A nanobody against a cyanobacterial serine/threonine kinase

The nanobody covers a patch of helices and loops on its target, a serine/threonine kinase from Cyanobacteriota. The patch combines an acidic stretch, a helix bearing tryptophans and a tyrosine, and a glycine-rich loop that presents phenylalanine and leucine. All structures and outcomes here are predicted by computation, and none has been checked by experiment.

Target sequence: MSEVVLLSDVGADYTKLRALLVASQWKEADEETGRIMLDIADREKEGYLDSDAIKKFPCTDLRTLDELWVGYSKGQFGFSVQRRIYEEVGKDFTKMCDRIGWRQAGNWLNYSSLIFDTNAPLGHLPGGGWIGSFSGLGGIGVMSSWWYSYLASRLEKCNI

Starting nanobody, numbered sequentially rather than by an antibody scheme: QVQLVETGGGLVQPGGSLRLSCTASGFTVSESLMNWVRQAPGKGLEWLSGIEPGNGNTYYADSVKGRFTISRDNAKNTLYLQMNSLQPDDTAVYFCAKVTPRRDDDGGYFNPKFYWGQGTQVTVSS

Each trial alters the working design, the best one so far, and is compared with it. Residues belong to the binder unless marked as the target's.

Trial 1 makes S30R in CDR1 and D106S and N111E in CDR3, all at positions without lasting target contact. The modelled interaction gets stronger, and all three changes are kept. In a shifted pose, E111 lies against target Y111 and hydrogen-bonds to the backbone of target S112, while Y109 gains target Y111 and G129. S106 grazes target R35 and R30 stays free, so E111 is the likeliest contributor, though it is not isolated.

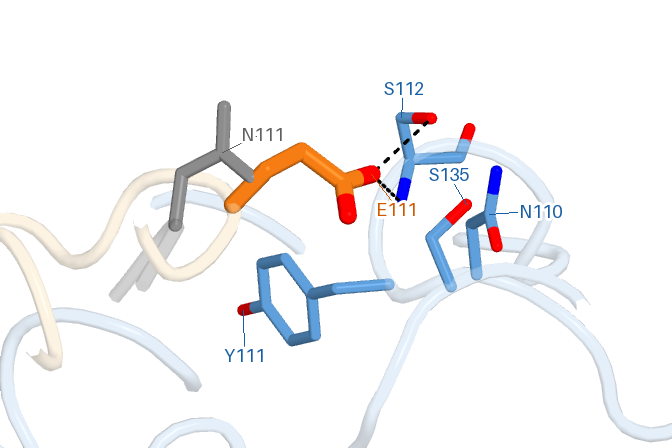
N111E, with the old side chain gray, the new one orange, and target N110, Y111, S112 and S135 blue. Dashes in these pictures mark polar contacts in a single prediction; the description keeps to bonds found in a majority of the models.

Trial 2 pairs E52Y in CDR2 with R103Q in CDR3. E52 hydrogen-bonds to the side chain and backbone of target S51, and R103 rests on target L38. The variant is predicted to bind worse. It cannot be placed reliably, but a bulky tyrosine probably cannot reproduce the carboxylate's bonds.

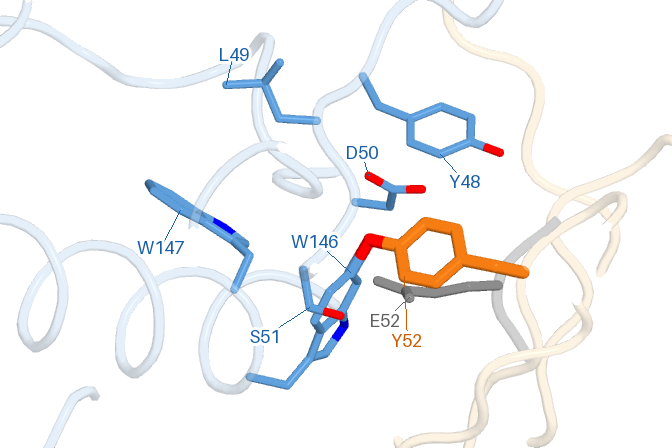
E52Y beside target D50, S51 and W147.

Trial 3 combines E52N, Y59I and P101H. E52 bonds to target S51, Y59 lies against target W146 and Y150, and P101 against target G47 and Y48. The predicted effect is strongly negative. With three contact sites altered and no dependable structure, the loss cannot be assigned to one.

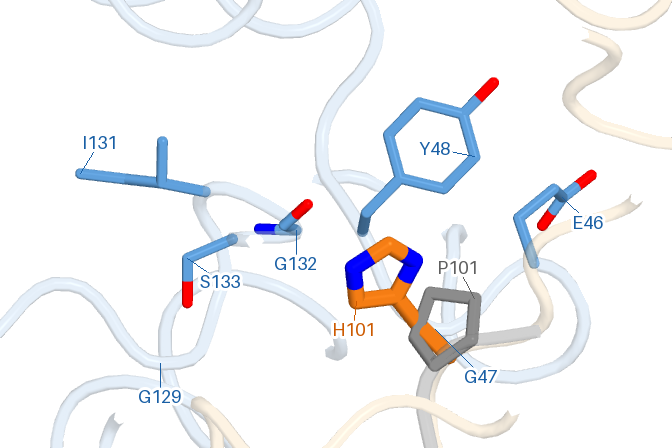
P101H laid onto the earlier design's pose, near target E46, G47 and Y48.

Trial 4 alters CDR3 with R103H, G108N and Y109N. R103 touches target L38, G108 grazes target E31, and Y109 meets target E31, Y111 and G129. The modelled interaction weakens. The binder shifts, H103 and N109 lose contact, and N108 only brushes target R35, suggesting that the shorter side chains at 103 and 109 cannot reach the surface.

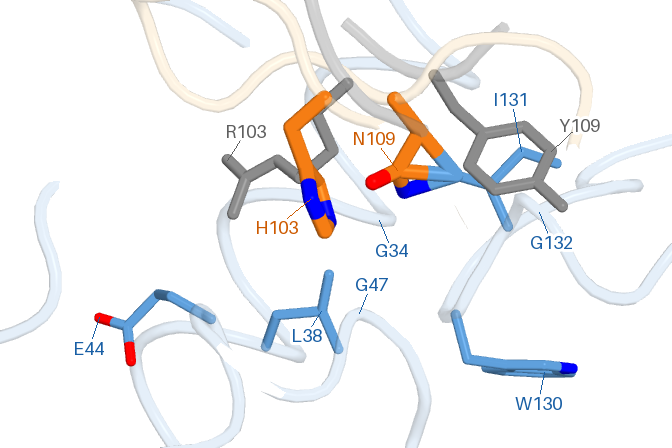
Y109N and R103H near target G34, L38 and W130.

Trial 5 makes P53V, N55R, R103E and E111N. The old residues touch, in order, target Y48, target S51 and D52 (lightly), target L38, and target Y111 and S112. Predicted binding is worse. No trustworthy pose emerges, so the cause is open, although three of the changes alter charge at the interface.

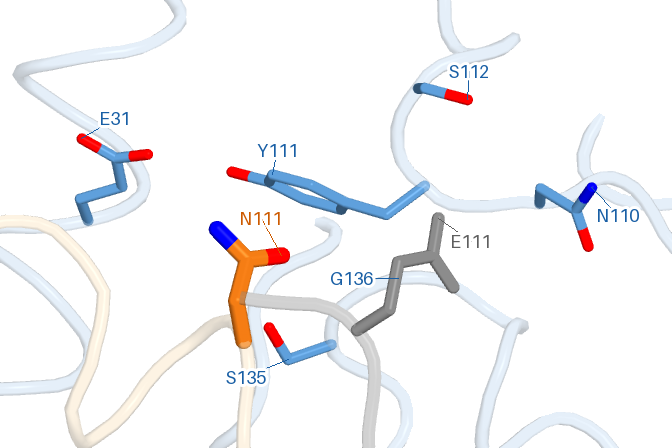
E111N beside target N110, Y111 and S112.

Trial 6 introduces two aromatics, G107W and E111F. G107 skims target E31 and R35, and E111 bonds to the backbone of target S112. The predicted effect is negative, and the binder's placement is uncertain. Phenylalanine lacks the charge and hydrogen bonding of glutamate, and tryptophan may crowd the loop.

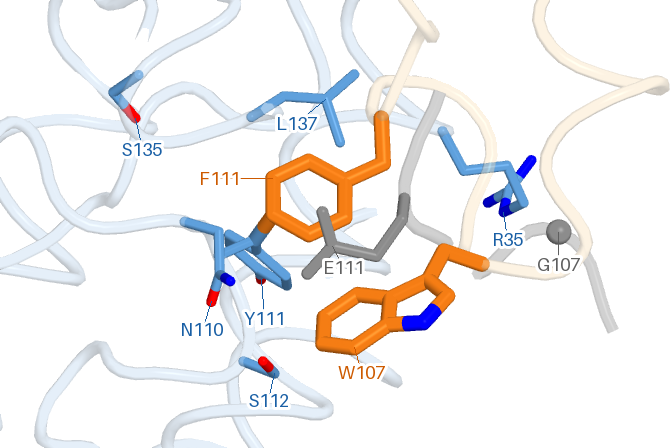
E111F and G107W with target R35, Y111 and S112.

Trial 7 tries Y59L and G107Q, where Y59 sits on target W146 and Y150 and G107 skims target E31 and R35. Predicted binding is about the same, so the working design stays. L59 retains target W146. As the pose moves, the E111 bond and some Y109 packing go, but F110 gains target G34, G129 and W130, which may compensate.

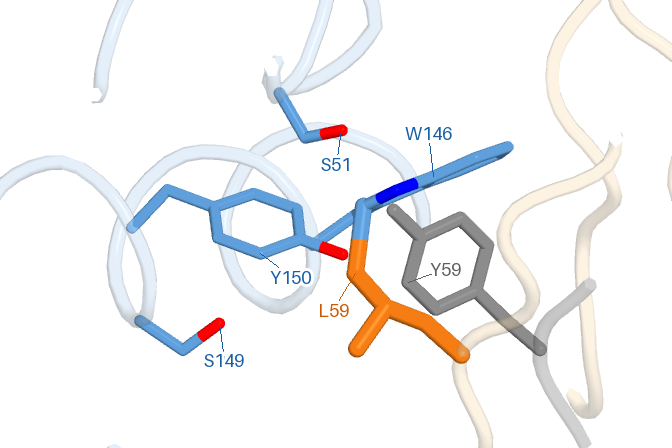
Y59L beside target W146 and Y150.

Trial 8 joins L33Y in CDR1 with E111S. L33 touches target W147, and E111 engages target Y111 and S112. The modelled interaction gets weaker. In an altered pose Y33 spreads over target M143, W146 and W147, but S111 is out of contact and Y109 leaves target Y111 and G129. The wider packing apparently does not repay the CDR3 losses.

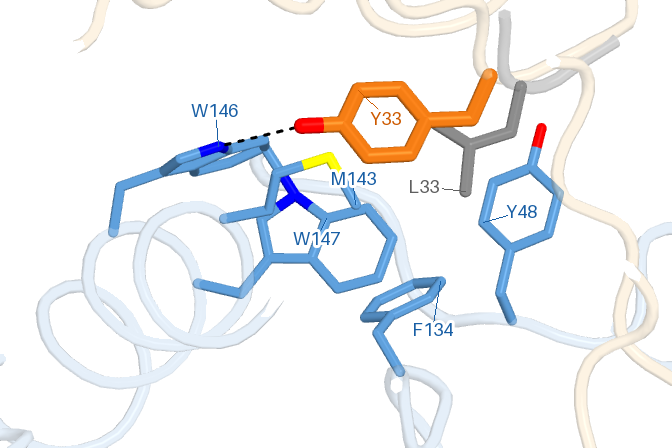
L33Y with target M143, W146 and W147.

Trial 9 makes N35G, E52Q and F114M. E52 bonds to target S51, while N35 lightly touches target M143, and F114 target F134 and S135. The variant is predicted to bind far worse and has no reliable pose. Losing the carboxylate may matter, and glycine at 35 could loosen the nanobody's own fold.

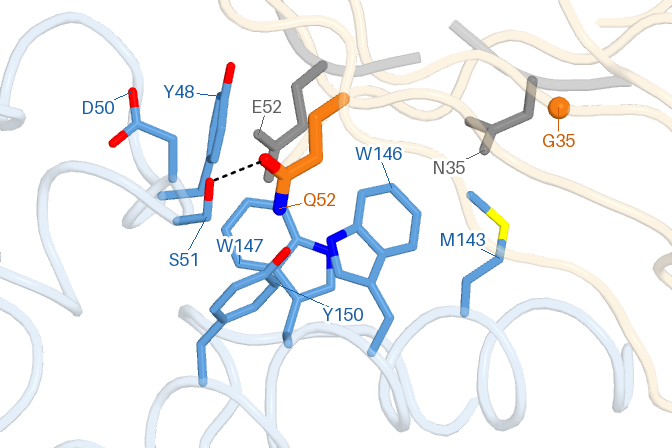
E52Q and N35G near target S51, M143 and W147.

Trial 10 couples E52Q with P101Y, altering the partners of target S51 and of target G47 and Y48. The predicted effect is negative. The geometry is unresolved, so the cause could be the neutral amide, the larger ring, or both.

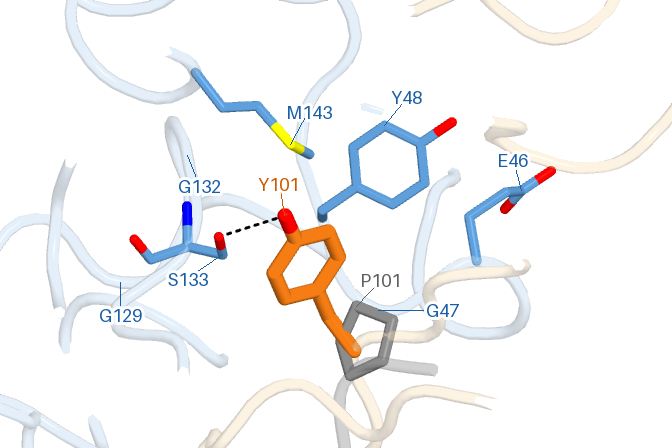
P101Y beside target E46, G47 and Y48.

Trial 11 makes V99I and E111D. V99 rests on target F134, and E111 engages target Y111 and S112. The modelled interaction is essentially unchanged, and neither change is kept. I99 meets target M143, while D111 touches target N110 and bonds to the backbone of target Y111. Either acid seems able to serve this loop.

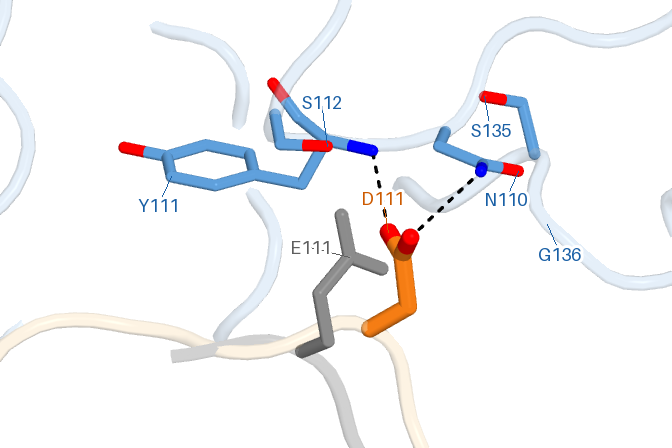
E111D beside target N110, Y111 and S112.

Trial 12 combines E52Q and F114M, replacing the partner of target S51 and a ring that grazes target F134 and S135. Predicted binding is worse, with no dependable pose. The loss is smaller than in trial 9, which differs only by N35G, so that glycine appears harmful in this background. Every E52 replacement so far accompanies a loss, though never as the only change.

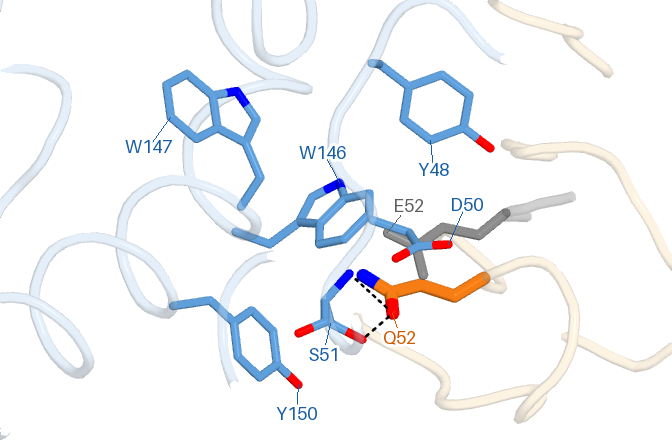
E52Q with target D50, S51 and W147.

Trial 13 makes G54R in CDR2 and T100V in CDR3, where neither old residue holds a target contact. The variant is predicted to bind better and becomes the working design. R54 forms a salt bridge with target E46, while V100 stays off the target. Charge pairing with the acidic stretch is the likely reason, though V100 could help shape its loop.

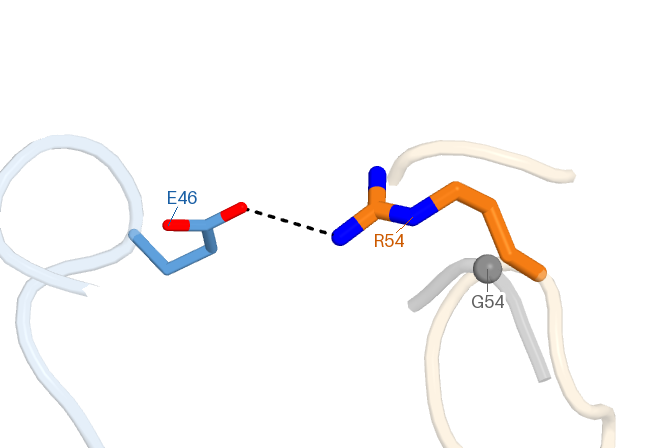
G54R with target E46.

Trial 14 brings N57V, V99I, F110I and K113I. N57 hydrogen-bonds to target S51, and the other three have no persistent contact in the current model. The predicted effect is positive, and all four are carried forward. I99 packs against target F134, V57 brushes target S51 and Y150, and I110 and I113 remain free. Elsewhere, R103 bonds to the backbone of target E31, and the Y109 backbone bonds to the same residue. Added hydrophobic packing and a better-seated CDR3 may both contribute.

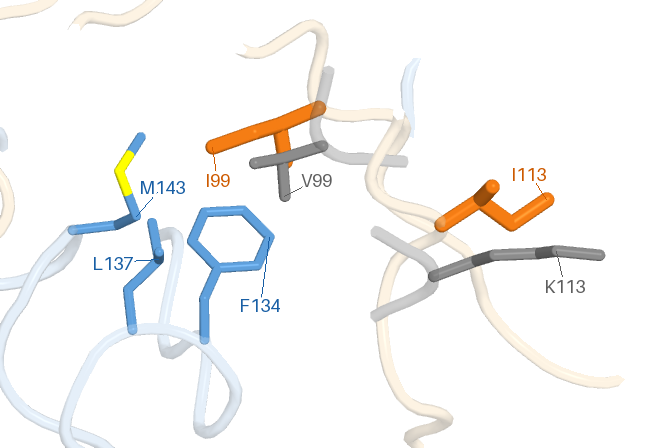
V99I and K113I near target F134, L137 and M143.

Trial 15 makes N55G, P101F, G108T and Y109F. N55 bonds to target D52, P101 lies on target G47, Y48 and F134, G108 grazes target E31, and Y109 bonds to target E31 and S133 and touches target Y111. The modelled interaction weakens. The pose shifts, F101 keeps the same partners, T108 meets target E31, and F109 lies on target Y111, G129 and W130. The hydrogen bonds from 55 and 109 vanish and R54 nears the like-charged target R43, either of which could explain the loss.

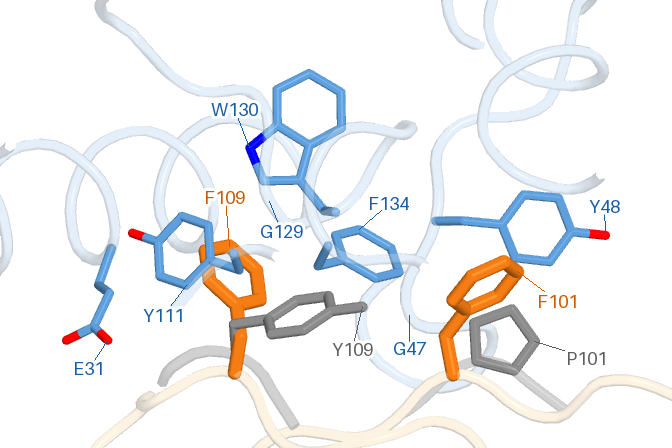
Y109F and P101F with target Y48, Y111, W130 and F134.

Trial 16 tries V57N, P101F, R103Y and S106D. V57 brushes target S51 and Y150, P101 covers target G47, Y48 and F134, R103 bonds to target E31 and lies along target G34 and L38, and S106 grazes target R35. The variant is predicted to bind worse. In a shifted pose N57 regains its bond to target S51, F101 loses target F134, and D106 is free. Y103 keeps target L38 and bonds to the backbone of target G47, but both bonds to target E31 disappear, a plausible cause.

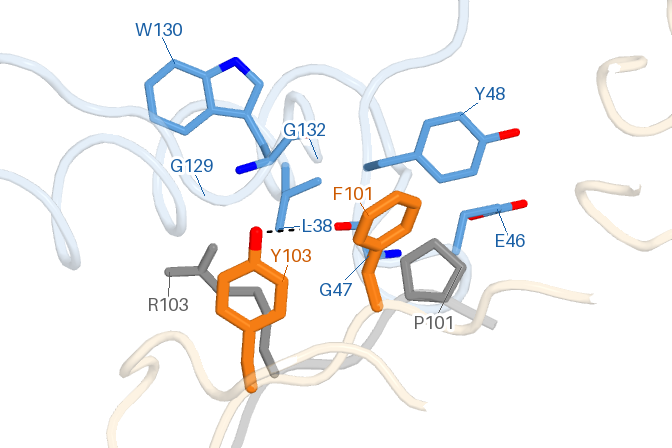
R103Y and P101F near target L38, G47 and Y48.

Trial 18 follows on from a shared starting point with trial 17, which makes G107S and F114N. G107 skims target E31 and R35, and F114 packs against target F134 and L137. The predicted effect of these two changes is negative. S107 still grazes target E31, N114 only brushes target S135 and L137, and Y109 loses its bond to target E31. A small polar amide probably covers this hydrophobic patch poorly.

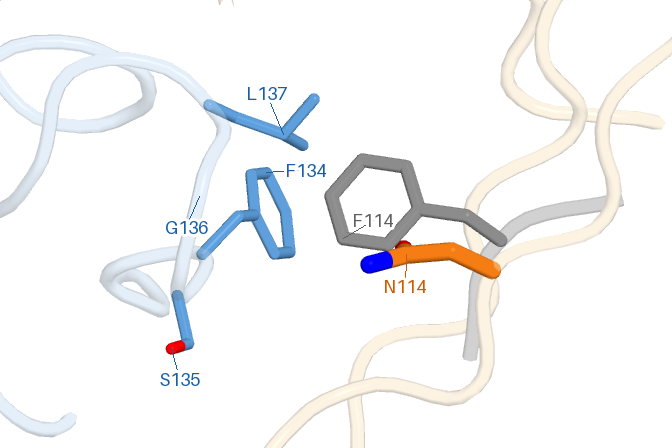
F114N beside target F134, S135 and L137.

Trial 18 makes V57N, R103Y and S106D, replacing light contacts with target S51, Y150 and R35 and the hold of R103 on target E31, G34 and L38. The modelled interaction gets much weaker. N57 and Y103 bond as in trial 16, D106 grazes target R35, and the bonds to target E31 again go. E52 also loses its bond to target W147, and P101 leaves target Y48. Trial 16 differs only by P101F, so phenylalanine there seems to soften the loss.

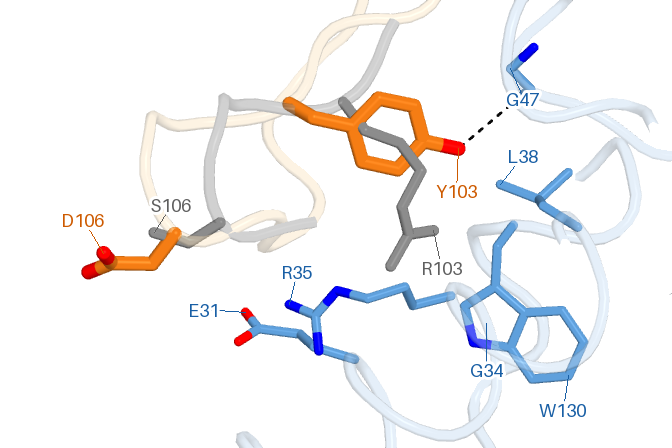
R103Y and S106D with target E31, R35, L38 and G47.

The best design is that of trial 14, carrying S30R, G54R, N57V, V99I, T100V, D106S, F110I, N111E and K113I. It is predicted to bind far better than the start, with moderate confidence in its modelled interface.

Final sequence: QVQLVETGGGLVQPGGSLRLSCTASGFTVRESLMNWVRQAPGKGLEWLSGIEPRNGVTYYADSVKGRFTISRDNAKNTLYLQMNSLQPDDTAVYFCAKIVPRRDDSGGYIEPIFYWGQGTQVTVSS

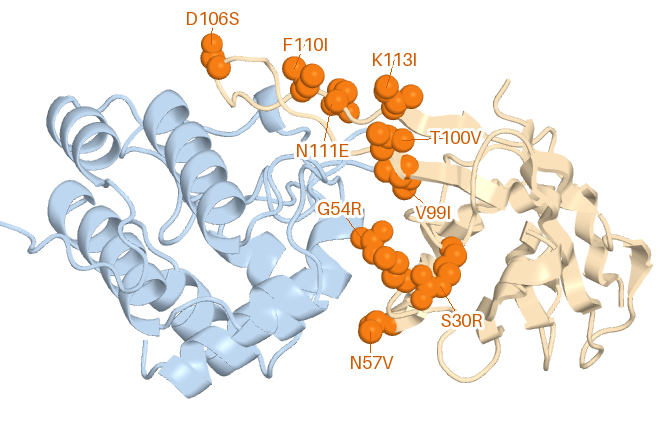
The final complex, with the target pale blue, the binder pale orange, and side chains that differ from the start as orange spheres.

The predictions favor hydrophobic cover surrounded by specific polar contacts, though every trial changes several positions at once. I99, P112, F114 and framework V37 and W116 cover target F134 and L137, while L33, W47 and Y59 meet target W146, with leucine apparently tolerated at 59. In CDR2, they favor glutamate at 52 for target S51, asparagine at 55 for target D52, and arginine at 54, although its salt bridge is not a steady feature of the final model. In CDR3, they favor arginine at 103 reaching target E31, tyrosine at 109 for packing and hydrogen bonding, and an acid at 111, which finally bonds to target S135. They argue against replacing E52 or R103, removing the charge at 111, putting glycine at 35, and trading the rings at 109 or 114 for small polar side chains.